# Antibody variants against a helix and strand of MT0529

The site on MT0529, an uncharacterized protein from Mycobacterium tuberculosis, posed a problem of mixed chemistry. Small hydrophobic residues lay among charged ones along a helix, beside a strand with polar backbone groups, and an antibody Fv had to accommodate all three. Every statement about binding here was inferred from computed structures, with no experimental measurement behind it.

Target sequence: MSRPQVELLTRAGCAICVRVAEQLAELSSELGFDMMTIDVDVAASTGNPGLRAEFGDRLPVVLLDGREHSYWEVDEHRLRADIARSTFGSPPDKRLP

Starting design: VH: QVQLQESGPGLVKPSETLSLTCTVSGFSVNNGIWHWVRQAPGKGLEWLGVIVQSPITYYNTPFTSRLTISVDTSKNQFSLKLSSVTAADTAVYYCARSYNRAFDHWGQGTLVTVSS VL: EIVLTQSPDFQSVTPKEKVTITCRASQSVDDYLHWYQQKPDQSPKLLIKHTSELASGIPSRFSGSGSGTDFTLTINSLEAEDAATYYCQQYKDPLLTFGQGTKLEIK

The two are predicted to dock like this:
């Protein structure tokens, strides 16, 4: 199974964005997901304006495997549950005793 | 065991840039939340700013135009640059790691004096 | 900006006494408050987390309490090694701030 991918959509100088980033960085170490940050203004200035166009009015936005998971905050309870299902989502292997 | 060690010049001339480096051992700089805090002689603690998962930074209000915090992954270091210094910037500078926004690891601190 | 005001600024204390230090916030910080101890010529050390949780290795004579705007650090039976400056720090607001410090000296 691939590692869950968490992307944080951000903007420079955003106090709430730094708080969400801190929380996700700590959870990434605990839960074992990959984390990447994307500055939507930088992305737009380098030819990729879609994230700012869709999400720029409600930053920060947390994406889990490319889908919006929360905005303005980390939905920690639901994120923990979704990461756990992604890691152990298959039924127990019946070939084992 | 996480350990932090500040390094840099102890004397800086007014109007120049104060530059400090914090070397991190026992922990990857990419996985932490890193701060600079200073303390003027005989005064209290002042939070300067934080860097999380480069390049997310947040700086205390008086420093937004002259403070830069950055990470050098290849050396497992993070650094501070404070431009246009004056005598008011004379202080002991600490690097620190946070967890749950508590500073659970601190460097030893390094005194930087701003003088002609 | 959330301003933290500690009382007293300075206190000369006798060993085995109970010592109380207060921290008052300019607006509610709920229970998002830490305490630090700083001995002379040393780095600060985390003492109490989240208002009342002792940090690792901190003796049980230390305790913390409070909520909203009013917080207290208590040392129930002061020891000579507790001579230090104590700082509160709020983390409700991402702009982290410290109290001005309370210096305890042994008589």
């Amino acid at each position: 199974m691939s590692r869950p991918q968490v992307e944080l959509l951000t903007r420079a100088g955003c106090a709430i964005c730094v708080r969400v980033a801190e929380q996700l960085a700590e959870l990434s170490s605990e839960l074992g997901f990959d984390m990447m940050t994307i500055d939507v203004d930088v992305a737009a200035s380098t030819g990729n304006p879609g994230l700012r166009a869709e999400f720029g009015d409600r930053l920060p936005v947390v994406l889990l495997d490319g889908r919006e998971h929360s905005y303005w905050e980390v939905d920690e309870h639901r994120l923990r549950a979704d990461i756990a299902r992604s890691t152990f989502g298959s039924p127990p292997d019946k070939r084992l005793p | 065991q996480v350990q932090l060690q500040e390094s840099g010049p102890g004397l800086v001339k007014p109007s120049e840039t104060l530059s400090l480096t914090c070397t991190v051992s026992g922990f990857s700089v990419n996985n932490g939340i890193w701060h600079w805090v200073r303390q003027a002689p005989g005064k209290g603690l002042e939070w300067l700013g934080v860097i999380v998962q480069s390049p997310i930074t947040y700086y205390n209000t008086p420093f937004t135009s002259r403070l830069t915090i950055s990470v050098d992954t290849s050396k497992n270091q993070f650094s501070l640059k404070l431009s246009s210094v004056t005598a008011a910037d004379t202080a002991v500078y600490y690097c620190a790691r946070s967890y749950n926004r508590a500073f659970d690891h601190w460097g030893q601190g390094t005194l930087v004096t701003v003088s002609s | 900006e959330i301003v933290l005001t500690q009382s007293p600024d300075f206190q000369s204390v006798t060993p085995k006494e109970k010592v109380t230090i207060t921290c008052r916030a300019s607006q509610s910080v709920d229970d998002y408050l830490h305490w630090y101890q700083q001995k002379p010529d040393q780095s600060p050390k985390l003492l109490i987390k989240h208002t009342s949780e002792l940090a690792s290795g901190i003796p049980s004579r230390f305790s913390g309490s409070g909520s909203g705007t009013d917080f207290t650090l208590t040392i129930n039976s002061l020891e000579a090694e507790d001579a230090a400056t104590y700082y509160c720090q709020q983390y409700k607001d991402p702009l982290l701030t410290f109290g001005q410090g309370t210096k305890l000296e042994i008589k």

Numbering is sequential along each chain. Binder residues carry VH or VL, and residues without a prefix belong to the target. Each step was compared with the working design, the best variant up to that point.

## Step 1: VH I33Y/S98H

VH Ile33 in CDR-H1 rested against Glu22 and Glu26, while VH Ser98 in CDR-H3 only grazed Glu26. Replacing them with tyrosine and histidine was strongly disfavored by the calculation, and the starting design stayed. No reliable binding arrangement emerged. The rings may have crowded the helix, though neither could be blamed individually.

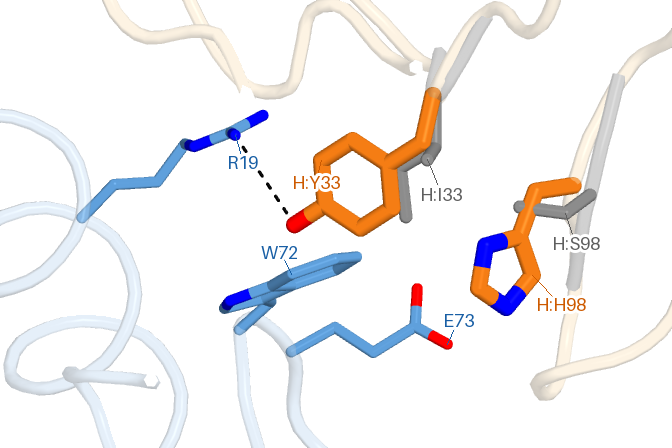
VH I33Y/S98H, with the old binder laid onto the new pose, old side chains gray, new ones orange, and target Arg19, Trp72 and Glu73 blue. Throughout, dashed lines are the polar contacts of just the one model drawn; the text counts only contacts that most of the models share.

## Step 2: VH V52A

VH Val52 in CDR-H2, which lay against Ala21 and Glu22, was shortened to alanine. Predicted binding was far weaker, so valine remained. The binder could no longer be placed with confidence, suggesting that valine's two methyl groups helped seat it on the helix.

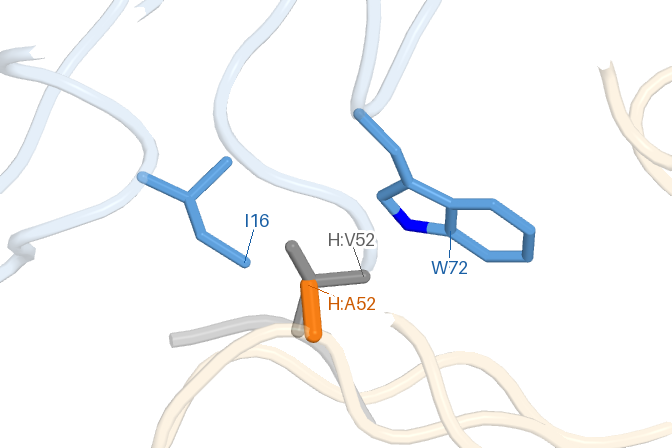
VH V52A, with the old binder laid onto the new pose and target Ile16 and Trp72 drawn.

## Step 3: VH Y58H/Y99F

VH Tyr58 in CDR-H2 covered Ala15 and Val18, and VH Tyr99 in CDR-H3 leaned on Glu26. Changing them to histidine and phenylalanine was predicted to be harmless, but offered no gain and was not kept. Histidine still reached Val18 and phenylalanine Glu26, so the hydroxyl of VH Tyr99 appeared dispensable.

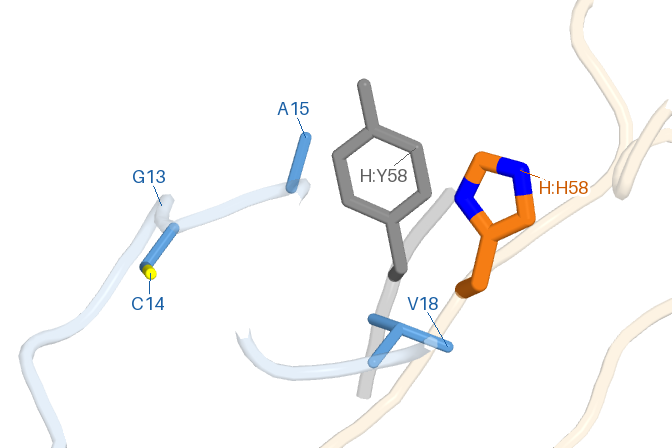
VH Y58H beside target Gly13, Cys14, Ala15 and Val18.

## Step 4: VH S54E/N100K

VH Ser54 in CDR-H2, in marginal contact with Thr37, became glutamate. VH Asn100 in CDR-H3, whose backbone hydrogen-bonded to Glu26, became lysine. The calculation favored the pair, which entered the working design. Lysine kept the backbone bond and added a salt bridge to Glu26, while the VH Glu54 backbone bonded to Thr37. Either addition could have contributed.

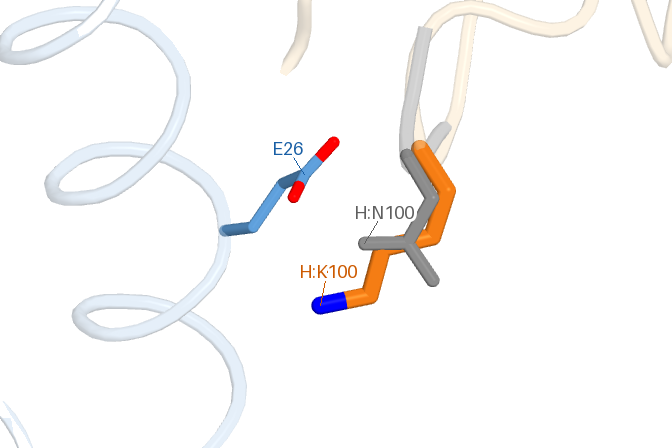
VH N100K beside target Glu26.

## Step 5: VH I56V

VH Ile56 in CDR-H2 sat among Thr10, Val18, Ala21 and Thr37. Trimming it to valine was predicted to be helpful, and the mutation was carried forward. Valine, also branched and hydrophobic, touched the same residues, so the contacts did not explain the gain.

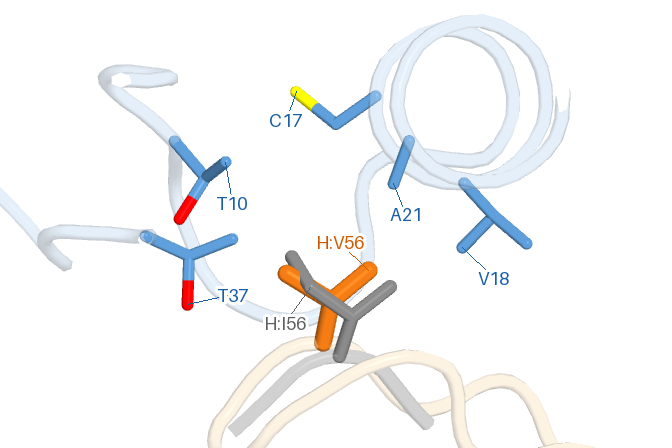
VH I56V among target Thr10, Cys17, Val18, Ala21 and Thr37.

## Step 6: VH Y58Q / VL P94D

Glutamine replaced VH Tyr58, over Ala15 and Val18, and aspartate replaced VL Pro94 in CDR-L3, against Ala15 and Arg19. Predicted binding was stronger, making this the working design. VL Asp94 formed a salt bridge with Arg19, VH Gln58 retained Val18, and VH Asn31 and VH Gln53 gained hydrogen bonds. Charge pairing was a plausible contributor, although the mutations were not separated.

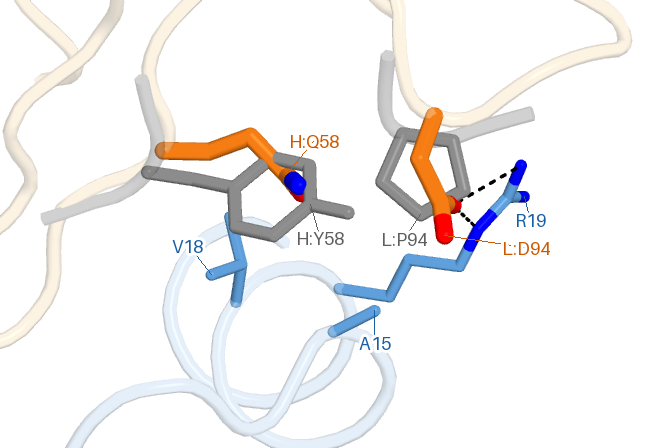
VH Y58Q / VL P94D with target Ala15, Val18 and Arg19.

## Step 7: VL D94I

VL Asp94, the salt-bridge partner of Arg19, was changed to isoleucine. Predicted binding was probably weaker, and aspartate stayed. Isoleucine lay against Val18 and Arg19, but this nonpolar contact may not have repaid the loss of the charge pair and some CDR-H2 packing.

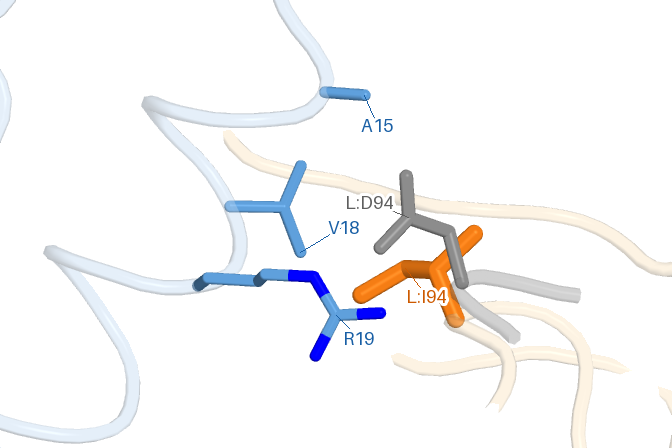
VL D94I near target Ala15, Val18 and Arg19.

## Step 8: VH K100S / VL D94L

VH Lys100 and VL Asp94, paired with Glu26 and Arg19 respectively, became serine and leucine. The calculation showed no clear preference, leaving the working design unchanged. Both salt bridges disappeared, but serine kept the backbone bond to Glu26 and leucine spread over Ala15, Val18 and Arg19. Broader packing than isoleucine had offered may have compensated.

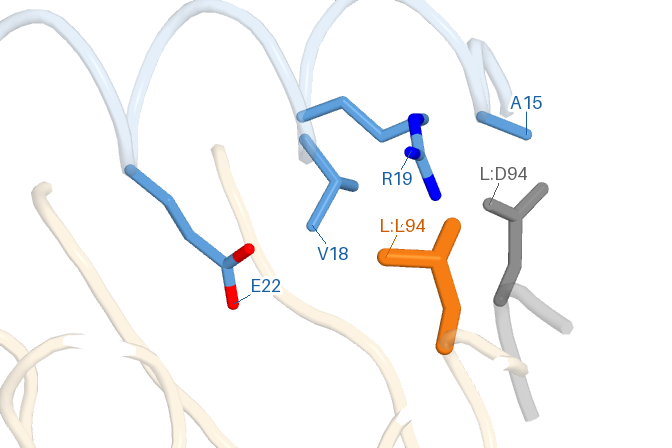
VL D94L near target Ala15, Val18, Arg19 and Glu22.

## Step 9: VH E54Y/Y99R

Tyrosine replaced VH Glu54, whose backbone bonded to Thr37, and arginine replaced VH Tyr99 against Glu26. The pair was predicted to be harmful and was dropped. Both contacts persisted, yet arginine formed no salt bridge. Hydrogen bonds from VH Asn31 and VH Gln53 were lost or rearranged, a possible cost that could not be assigned to either mutation.

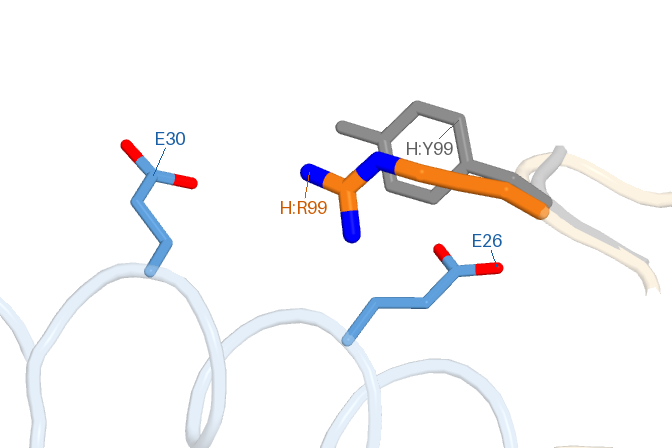
VH Y99R beside target Glu26 and Glu30.

## Step 10: VH V52I

VH Val52, still against Ala21 and Glu22, was enlarged to isoleucine. The calculation disfavored this, so valine was retained. Isoleucine met the same residues, but the VL Lys92 backbone lost its bond to Arg19. Together with the alanine result, this suggested a space closely fitted to valine.

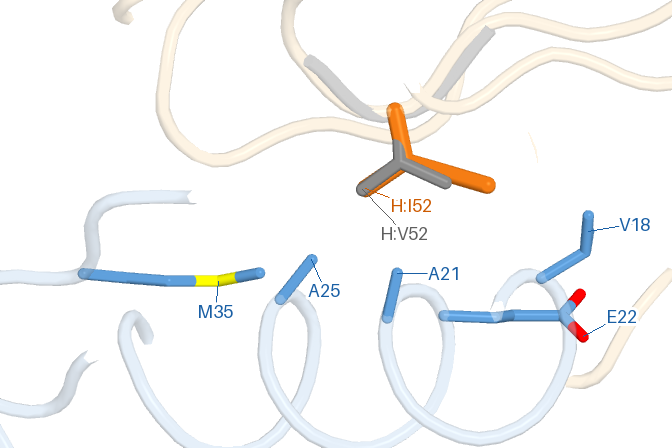
VH V52I among target Val18, Ala21, Glu22, Ala25 and Met35.

## Step 11: VH N31R/V56I

VH Asn31 in CDR-H1, hydrogen-bonded to Ser28, became arginine, while VH Val56, on Val18, Ala21 and Thr37, returned to isoleucine. Predicted binding was probably weaker, and neither was adopted. Arginine bonded to Ser28 and Ser29 and paired with Asp34, but approached the positive Arg3. Repulsion may have mattered, though isoleucine had already been the less favored residue in step 5.

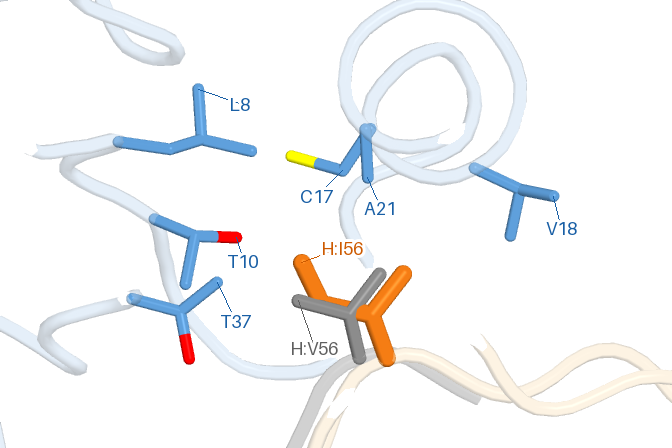
VH V56I among target Leu8, Thr10, Cys17, Val18, Ala21 and Thr37.

## Step 12: VH N31S / VL K92Y

Serine replaced VH Asn31, the partner of Ser28, and tyrosine replaced VL Lys92 in CDR-L3, whose backbone bonded to Arg19. Predicted binding was about level, and the working design stood. The serine backbone bonded to Ser29, while tyrosine scarcely reached Arg19. Neither original hydrogen bond seemed essential in this setting.

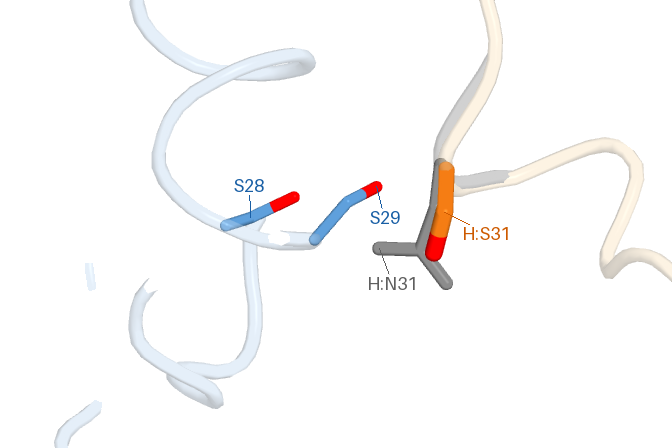
VH N31S beside target Ser28 and Ser29.

## Step 13: VH Q53G

VH Gln53 in CDR-H2 hydrogen-bonded to the backbones of Met35 and Thr37 and engaged the Thr37 side chain. Reducing it to glycine was favored by the calculation, and the mutation was kept. Glycine hardly contacted Thr37, but VH Asn31 left Ser28 to bond with the backbones of Phe33 and Met35. Removing the side chain probably opened the strand to the neighboring loop.

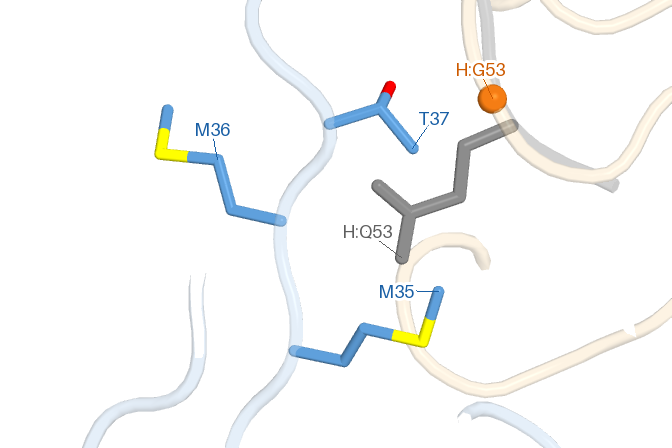
VH Q53G along target Met35, Met36 and Thr37.

## Step 14: VH N30K/I33N

In CDR-H1, VH Asn30 brushed Met35 and VH Ile33 covered Glu22, Ala25 and Glu26. Substituting lysine and asparagine weakened predicted binding, so both were discarded. Lysine found no consistent partner, and asparagine hydrogen-bonded to Glu26 and the Glu22 backbone. The binder shifted, losing bonds to Phe33, Met35 and Thr37, which may have outweighed the new polar contacts.

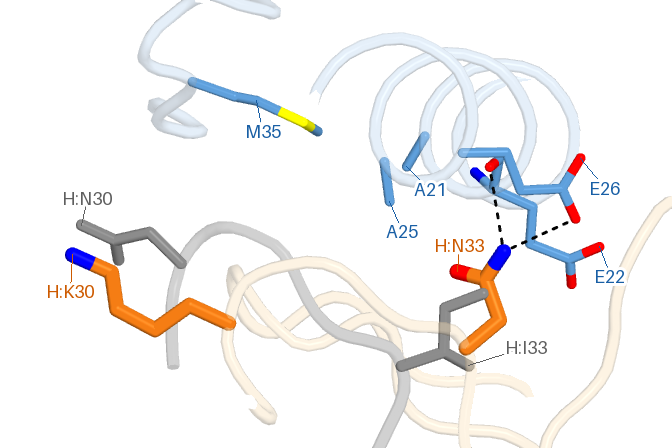
VH N30K/I33N with target Ala21, Glu22, Ala25, Glu26 and Met35.

## Step 15: VH N30Y

VH Asn30, at the fringe of Met35, was changed alone to tyrosine. This was predicted to be harmful, and asparagine stayed. The ring made no closer contact, while VH Asn31 lost its bond to Phe33 and VH Val52 came away from Glu22. The added bulk perhaps disturbed the loop.

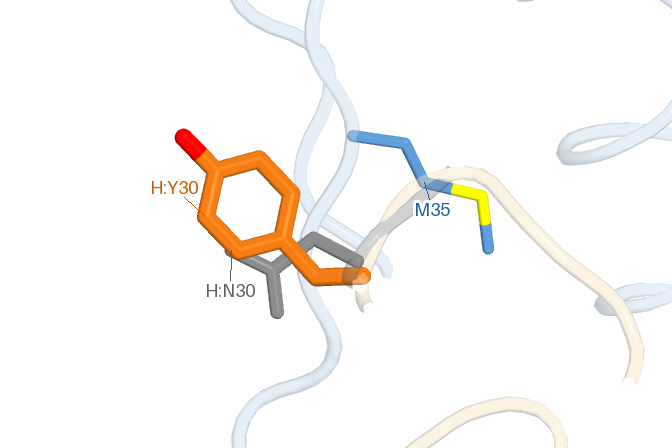
VH N30Y beside target Met35.

## Step 16: VH G32H

Histidine replaced VH Gly32, a CDR-H1 residue just within reach of Ala25. The calculation heavily disfavored it, and glycine remained. Histidine merely skimmed Ser29, VH Asn31 lost its bonds to Phe33 and Met35, and VH Ile33 left Ala25. The loop probably needed glycine's small size or backbone freedom.

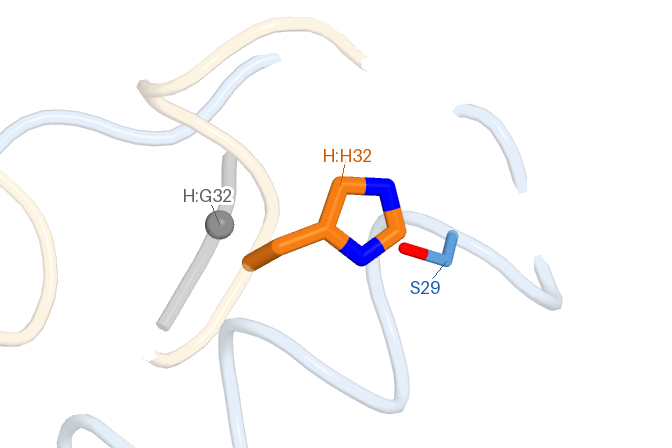
VH G32H beside target Ser29.

## Step 17: VH K100N / VL D94P

VH Lys100, by now bonded to Glu26 only through its backbone, and VL Asp94, paired with Arg19, reverted to asparagine and proline. Predicted binding was weaker, and the reversions were set aside. Asparagine preserved the backbone bond, but proline had no stable contact. The missing Arg19 salt bridge was a likely cause, though it was not isolated.

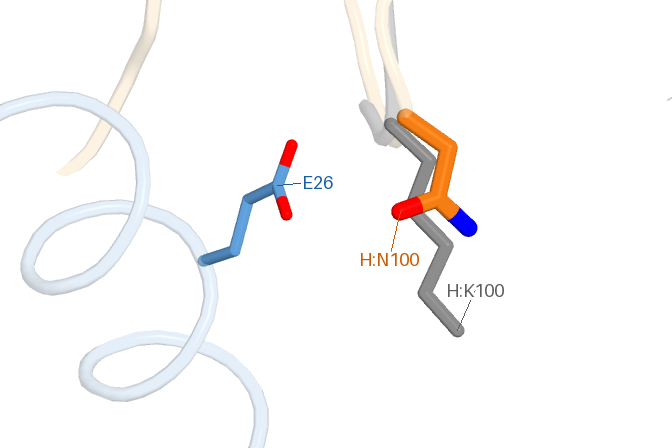
VH K100N beside target Glu26.

## The resulting design and what the site favored

The highest-ranked variant came from step 13 and carried VH Q53G/S54E/I56V/Y58Q/N100K with VL P94D. Its predicted binding was far stronger than the starting design's, and its interface was modelled with confidence.

Final design: VH: QVQLQESGPGLVKPSETLSLTCTVSGFSVNNGIWHWVRQAPGKGLEWLGVIVGEPVTQYNTPFTSRLTISVDTSKNQFSLKLSSVTAADTAVYYCARSYKRAFDHWGQGTLVTVSS VL: EIVLTQSPDFQSVTPKEKVTITCRASQSVDDYLHWYQQKPDQSPKLLIKHTSELASGIPSRFSGSGSGTDFTLTINSLEAEDAATYYCQQYKDDLLTFGQGTKLEIK

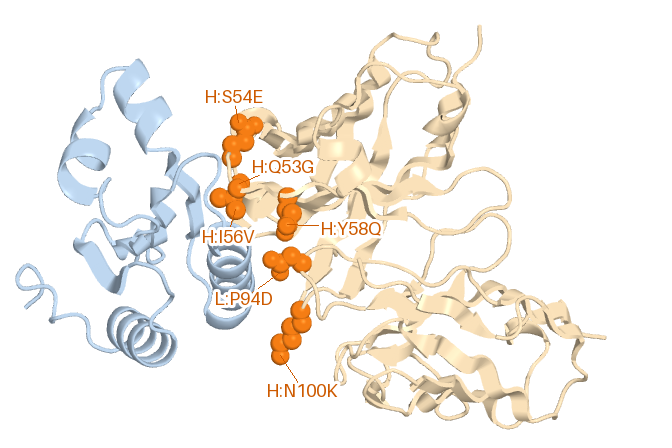
The final complex, with the target pale blue, the binder pale orange and side chains that differ from the start as orange spheres.

Against the helix, the predictions favored compact hydrophobic side chains: valine at VH 52 and VH 56, and apparently isoleucine at VH 33, which was only changed in pairs. Along the strand, they favored glycine at VH 53, with VH Asn31 and the VH Glu54 backbone supplying hydrogen bonds. VH Pro55, never varied, rested on Thr10, Arg11, Ala12 and Asp39.

Among the charges, the preferred design paired VL Asp94 with Arg19 and the unvaried VH Arg101 with Glu22, while a ring at VH 99 and the VH 100 backbone met Glu26. Leucine at VL 94 was tolerated alongside serine at VH 100, so charge was not the only option there. The predictions argued against resizing VH Val52, enlarging VH Val56, or adding bulk at VH Asn30 and especially VH Gly32, where little direct contact did not mean freedom to mutate.